Nanobody variants against a putative Se/S carrier protein-like domain

The target is a putative Se/S carrier protein-like domain-containing protein from Bacillota.

Target sequence: MRPKKLQCVVTFQTTTEAMTFEKVAKAAGLSGRIIPLPRAIAAGCGLAWKEDPKYRVLLERLINEHNLVYNKIYELVI

Starting nanobody, with both chains numbered sequentially: EVQLVESGGGLVQPGRSLTLSCAASGSTLSGLLPGWYRQAPGKQRELVAAIAKSLTGYADSVKGRFTISRDNAKNSIYLQMNSLRPEDTALYYCARHVSPDTRKDYWGQGTQVTVSS

Here is the predicted structure of the unmutated complex.
Amino acid sequence: MRPKKLQCVVTFQTTTEAMTFEKVAKAAGLSGRIIPLPRAIAAGCGLAWKEDPKYRVLLERLINEHNLVYNKIYELVI
Amino acid sequence: EVQLVESGGGLVQPGRSLTLSCAASGSTLSGLLPGWYRQAPGKQRELVAAIAKSLTGYADSVKGRFTISRDNAKNSIYLQMNSLRPEDTALYYCARHVSPDTRKDYWGQGTQVTVSS
């Protein structure tokens, strides 16, 4: 069983936002991935992007450089 | 086996510059998320800078002063540290891992940077 640990979770209002985020993040070389929205979070889209919290600085840079649309960024143990 | 070797640390006066180097062997850094970390005495190790394929990111405390770069031909990353301050004093490590889910990171031995009058 994989131990849970703190993760950055980016949420979205729409599936289009999530898929655009994934495409851009992968092209930029980030190693996170799309996951099902964690049950603790209410958002408009049932998909989220998971990233190691130490790379939050890269996520923030990606969002600004590409004007990406997202709902919120959480730090959760999952 | 993957090995990471840091170099370029030293004792410098405030306001001066240093360049750290990290050479990797046993695995290419291309396509991975290498970065520089530091640990001051009595403090937790913290991220200083990370470099992805087309992005760089920095801790707030070093933005505008430090620059990370990569030379894929030499399988190396660098940290240019300008306008050094006493609070930058730390043991600096390079590290790499393959994903946010990985349980295995590879770390160098560290190179000491001391900024003092």
């Amino acid at each position: 069983m994989r131990p849970k640990k703190l993760q950055c979770v980016v949420t979205f209002q729409t599936t289009t936002e999530a898929m655009t985020f994934e495409k851009v993040a992968k092209a930029a070389g980030l190693s996170g991935r799309i996951i099902p929205l964690p049950r603790a979070i209410a958002a408009g889209c049932g998909l989220a992007w998971k990233e190691d919290p130490k790379y939050r600085v890269l996520l923030e840079r990606l969002i600004n450089e590409h004007n990406l649309v997202y709902n919120k960024i959480y730090e959760l143990v999952i | 086996e993957v090995q990471l070797v840091e170099s370029g640390g030293g004792l410098v006066q405030p306001g001066r510059s240093l360049t750290l180097s990290c050479a990797a062997s046993g695995s290419t850094l291309s396509g991975l998320l290498p970065g520089w970390y530091r640990q001051a005495p009595g403090k937790q190790r913290e991220l200083v800078a990370a470099i992805a394929k087309s992005l760089t990111g920095y801790a707030d405390s070093v933005k505008g002063r430090f620059t990370i770069s990569r030379d894929n031909a030499k399988n190396s990353i660098y940290l240019q540290m300008n306008s050094l301050r006493p609070e930058d004093t730390a043991l600096y490590y390079c590290a790499r891992h393959v994903s946010p889910d990985t349980r295995k990171d590879y770390w160098g031995q560290g190179t000491q940077v001391t900024v003092s009058s």

Nothing here was measured experimentally; structures and binding outcomes alike are computed predictions.

Under K53G/R103P, predicted binding is worse, and the starting design remains the incumbent. Lys53 in CDR2 shares a backbone hydrogen bond with target Ala28, while Arg103 in CDR3 lies against target Arg2 and Pro3, close to like charges. The candidate has no reliable bound structure, and neither mutation can be blamed alone.

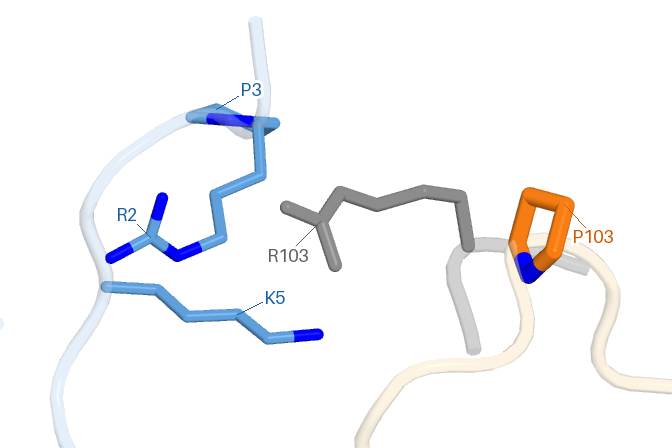
R103P beside target Arg2, Pro3 and Lys5, with the old side chain gray, the new one orange and target residues blue. Only one of the repeated predictions is pictured each time, with dashes for its possible hydrogen bonds; the discussion ignores those that don't recur across predictions.

If you make L33I/K53R, predicted binding goes up, and this candidate becomes the incumbent. Ile33 in CDR1 keeps leucine's packing and backbone hydrogen bond with target Tyr55 and also reaches target Leu30. Arg53 keeps the bond to target Ala28, adds one to the Ala27 backbone and rests on Gly29. The binder's Ala50 and Pro100 lose some packing, and the net gain could come from either mutation.

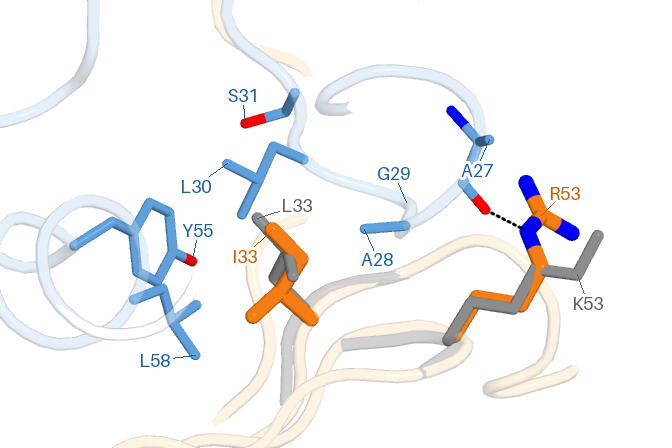
L33I/K53R with target Ala27, Ala28, Gly29, Leu30 and Tyr55.

Modelled binding after G57V is much weaker. Gly57 in CDR2 just grazes target Val57 and Leu58, and the candidate cannot be docked convincingly. Probably there is no room for a branched side chain, or the backbone needs glycine's freedom.

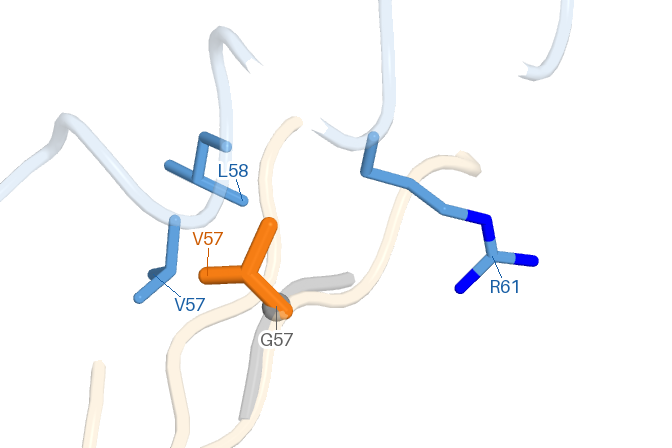
G57V laid onto the incumbent's pose, near target Val57, Leu58 and Arg61.

Predicted affinity after I33H is sharply reduced. Ile33 sits against target Leu30 and Tyr55, and with histidine no dependable complex emerges. A polar ring presumably fits this greasy patch poorly.

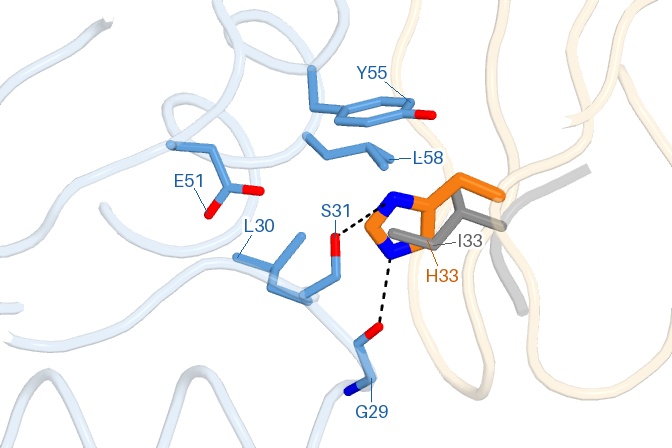
I33H among target Leu30, Ser31, Tyr55 and Leu58.

Under L55P, computed binding is far worse. Leu55 in CDR2 lies against Leu58, Arg61 and Leu62 on a target helix. The candidate's placement is uncertain, but proline would likely shorten that reach and constrain the loop.

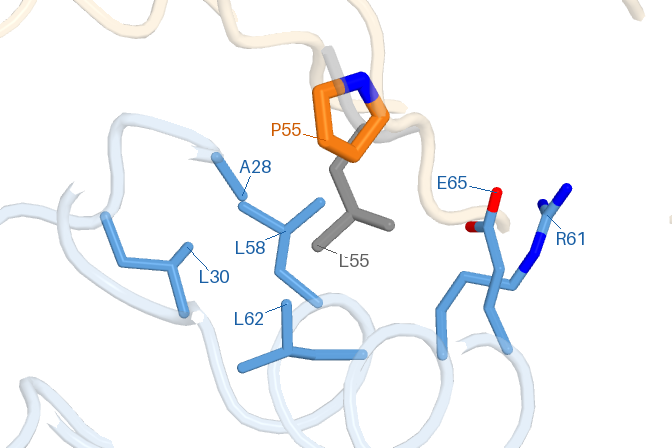
L55P overlaid on the incumbent's pose, with target Leu58, Arg61 and Leu62.

If you make L55I, predicted binding goes up, and the mutation joins the incumbent. Ile55 still meets target Arg61 and Leu62 but trades Leu58 for Ala28, and the binder's Pro100 regains contact with target Ser31. Since size and hydrophobicity hardly change, the benefit probably comes from shape, with the branch moved nearer the backbone.

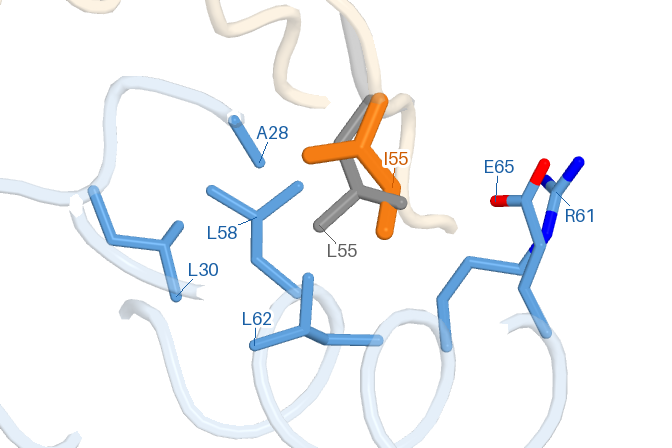
L55I with target Ala28, Leu58, Arg61 and Leu62.

Binding after A50D/S54W is predicted to be much weaker. In CDR2, Ala50 touches target Leu58, and Ser54 bonds backbone to backbone with target Ala28. The candidate has no trustworthy pose; a charge beside leucine or a bulky ring in a close-fitting loop could each be responsible.

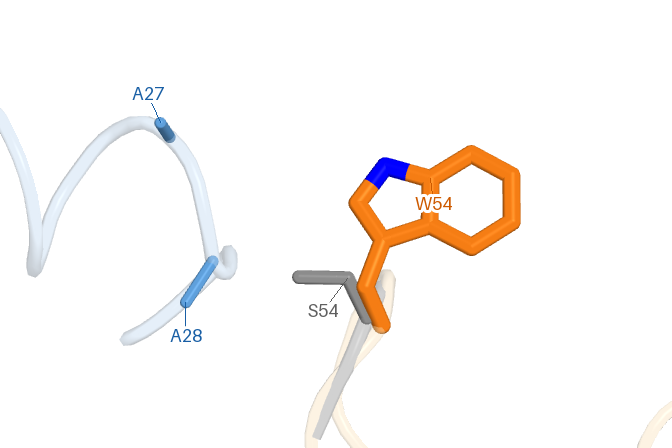
S54W next to target Ala27 and Ala28.

Computed affinity after R53K/I55V is essentially unchanged, so the incumbent stays. Lys53 keeps the backbone bond to target Ala28 but lacks arginine's contacts with Lys26, Ala27 and Gly29. Val55 holds on to target Arg61 while letting go of Ala28 and Leu62. The lost contacts would suggest a penalty, so they do not explain the tie.

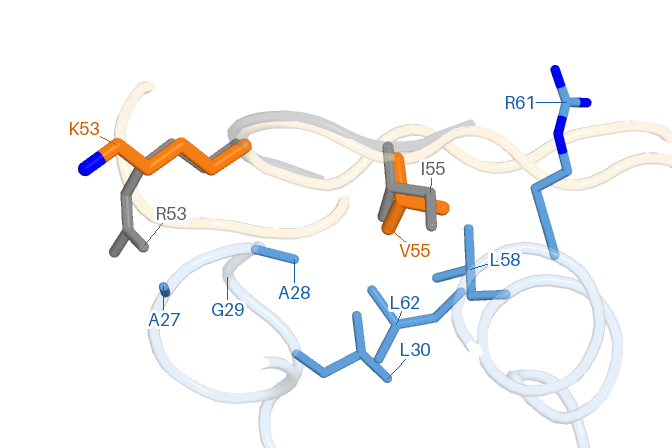
R53K/I55V with target Ala27, Ala28, Gly29, Arg61 and Leu62.

Under A59W, modelled binding is worse. Ala59 in CDR2 has no lasting contact with the target, and tryptophan only brushes target Val57. Meanwhile, in CDR3, Pro100 leaves target Ser31 and Asp101 loses its salt bridge to target Arg33, perhaps because the large ring shifts how the nanobody sits.

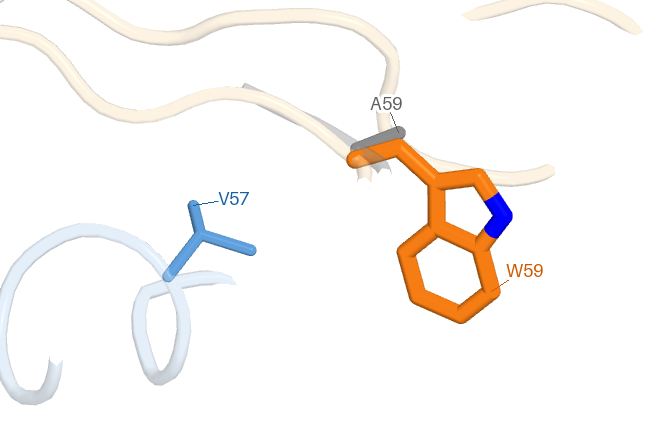
A59W near target Val57.

If you make D105G, predicted binding goes down steeply. Neither residue at this CDR3 position holds a steady target contact, yet the binder's Ile33, His97 and Pro100 lose their packing against target Leu58, Lys54 and Ser31, respectively. The effect looks indirect, with glycine possibly loosening the loop.

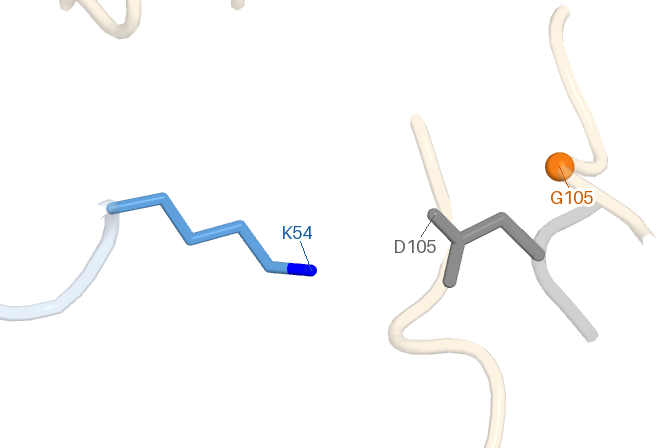
D105G near target Lys54.

Computed binding after I33T is much weaker. In the incumbent, Ile33 covers target Leu30, Tyr55 and Leu58; threonine touches only Tyr55 and loses the backbone hydrogen bond to it. A new contact between framework Leu47 and target Val57 does not compensate. Threonine branches like isoleucine, so the missing ingredient is probably nonpolar bulk.

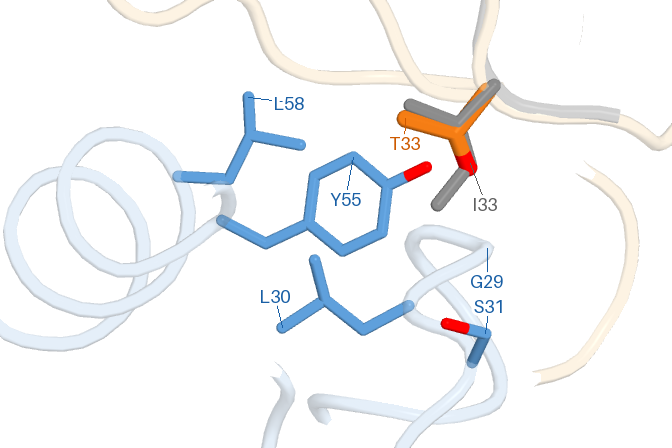
I33T with target Leu30, Tyr55 and Leu58.

Expected affinity after H97Y is greatly reduced. Tyrosine at this CDR3 position lies against target Lys54 and Tyr55 just as histidine does. However, the binder's Ile33 loses its backbone bond to target Tyr55, and Asp101 its salt bridge to target Arg33, suggesting that the larger ring displaces its surroundings.

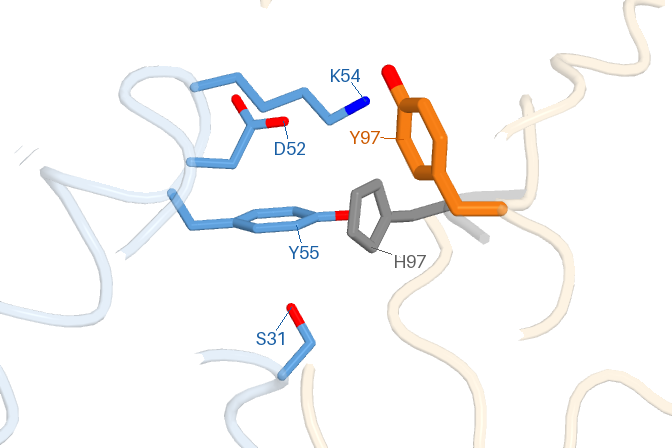
H97Y with target Asp52, Lys54 and Tyr55.

Under I55F, predicted binding is far worse. The binder's Ile55 fits among target Ala28, Arg61 and Leu62, whereas phenylalanine yields no credible complex. Hydrophobicity alone seems insufficient here, and the rigid ring may simply be too large.

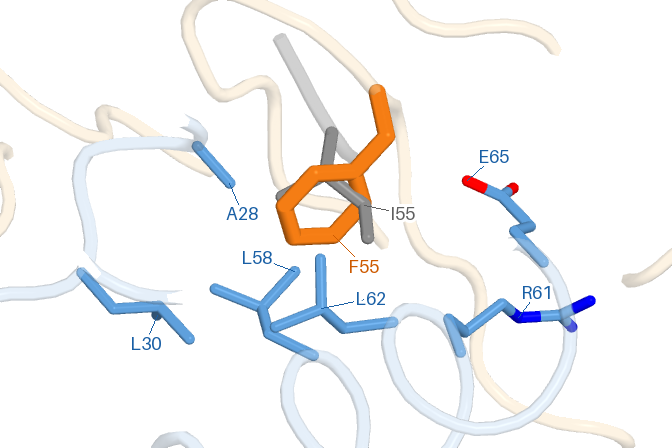
I55F among target Ala28, Arg61 and Leu62.

If you make H97R/D105Q, modelled binding drops a long way. The binder's His97 leans on target Lys54 and Tyr55, while Asp105 has no stable partner on the target. Arginine beside that lysine could be repulsive, but the candidate's pose is unreliable and the two effects cannot be separated.

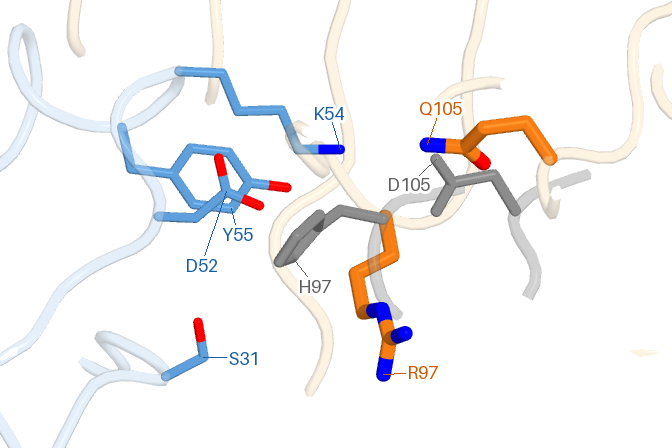
H97R/D105Q laid onto the incumbent's pose, beside target Asp52, Lys54 and Tyr55.

Binding after G57M/H97V is computed to be much weaker. Methionine adds bulk where the binder's Gly57 skims target Val57 and Leu58, and valine removes the ring that meets target Lys54 and Tyr55. No convincing complex results, and either mutation could account for that.

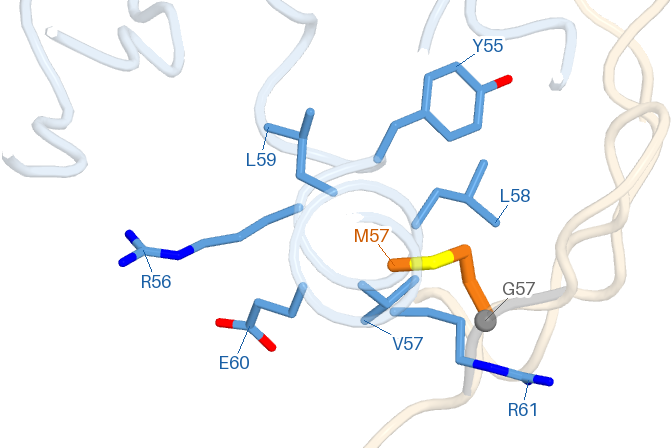
G57M superposed on the incumbent's pose, with target Val57, Leu58 and Arg61.

Predicted affinity after I55T is heavily reduced. Isoleucine's packing against target Ala28, Arg61 and Leu62 gives way to an unsettled pose. The similarly sized valine is tolerated here alongside R53K, which points to threonine's hydroxyl as the likely problem.

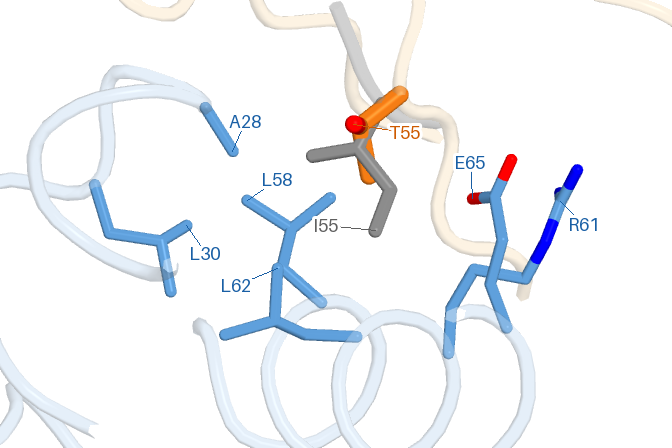
I55T laid onto the incumbent's pose, with target Ala28, Arg61 and Leu62.

Under R103S, computed binding is largely unaffected, and the incumbent keeps its arginine. In this background Arg103 makes no persistent target contact, and serine only grazes target Lys5, so there appears to be little to lose or gain.

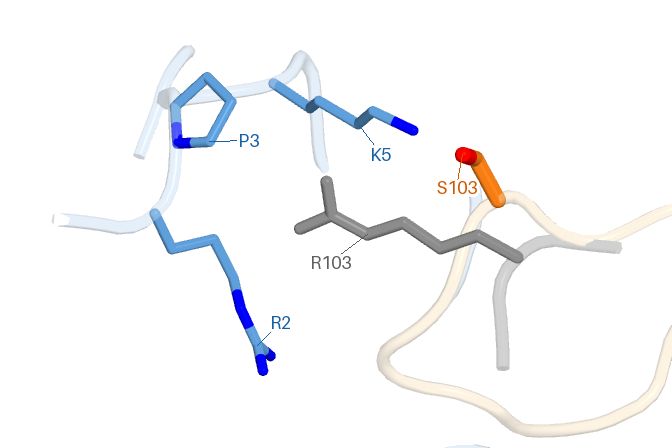
R103S near target Arg2, Pro3 and Lys5.

If you make D105L, predicted binding goes up, and this candidate becomes the incumbent. Aspartate has no steady target contact and leucine scarcely reaches target Lys54, so direct packing explains little. Elsewhere, the binder's Arg103 gains contacts with target Lys5 and the Leu6 backbone. Its Ile33 picks up target Ser31 but loses Leu58 and the backbone bond to Tyr55, and its His97 leaves target Lys54. Leucine may act by reseating CDR3.

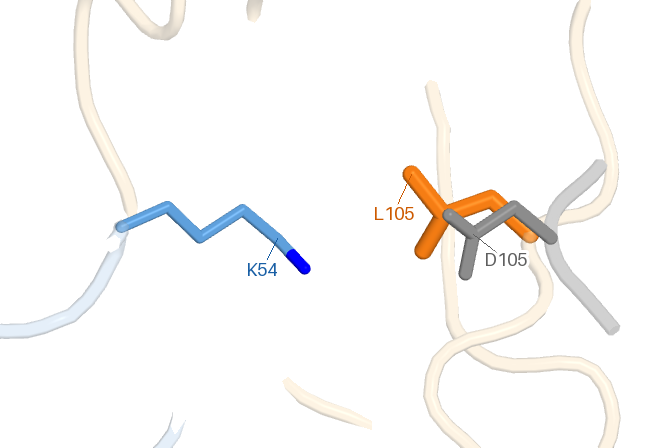
D105L near target Lys54.

The best design overall carries L33I/K53R/L55I/D105L. It is predicted to bind far better than the start, with a confidently modelled interface.

Its sequence: EVQLVESGGGLVQPGRSLTLSCAASGSTLSGLIPGWYRQAPGKQRELVAAIARSITGYADSVKGRFTISRDNAKNSIYLQMNSLRPEDTALYYCARHVSPDTRKLYWGQGTQVTVSS

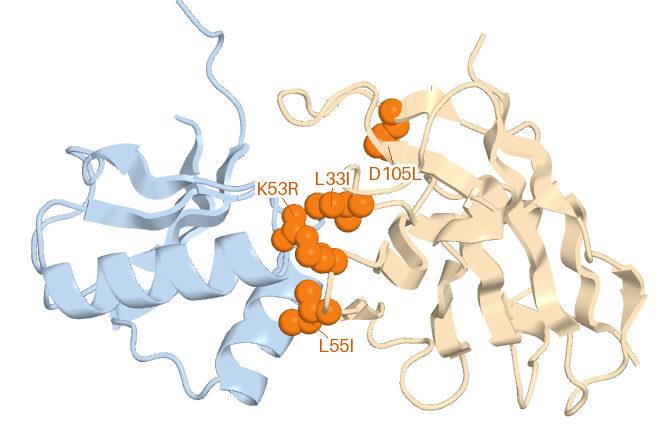
The whole final complex, with the target pale blue, the binder pale orange and side chains that differ from the start as orange spheres.

Against this target, the predictions favor medium-sized aliphatic side chains at two binder positions: 33, against target Leu30 and Tyr55, and 55, against target Arg61 and Leu62. The best design has isoleucine at both, although its advantage over leucine is isolated only at 55. CDR2 also supplies hydrogen bonds, from Arg53 and Ser54 to the target backbone around Ala28 and from Thr56 to target Arg61; lysine at 53 is tolerated alongside I55V. The binder's Leu47, Ala50 and His97 gather around target Tyr55, with framework Tyr37 on target Lys54. Leucine is favored at binder position 105, probably indirectly, and in that background Arg103 forms a salt bridge with target Asp52.

The predictions argue against polar side chains at binder position 33, proline, phenylalanine or threonine at 55, tryptophan at 59 and glycine at 105. They also favor keeping the binder's Gly57 and His97, since every candidate that changes either fares far worse.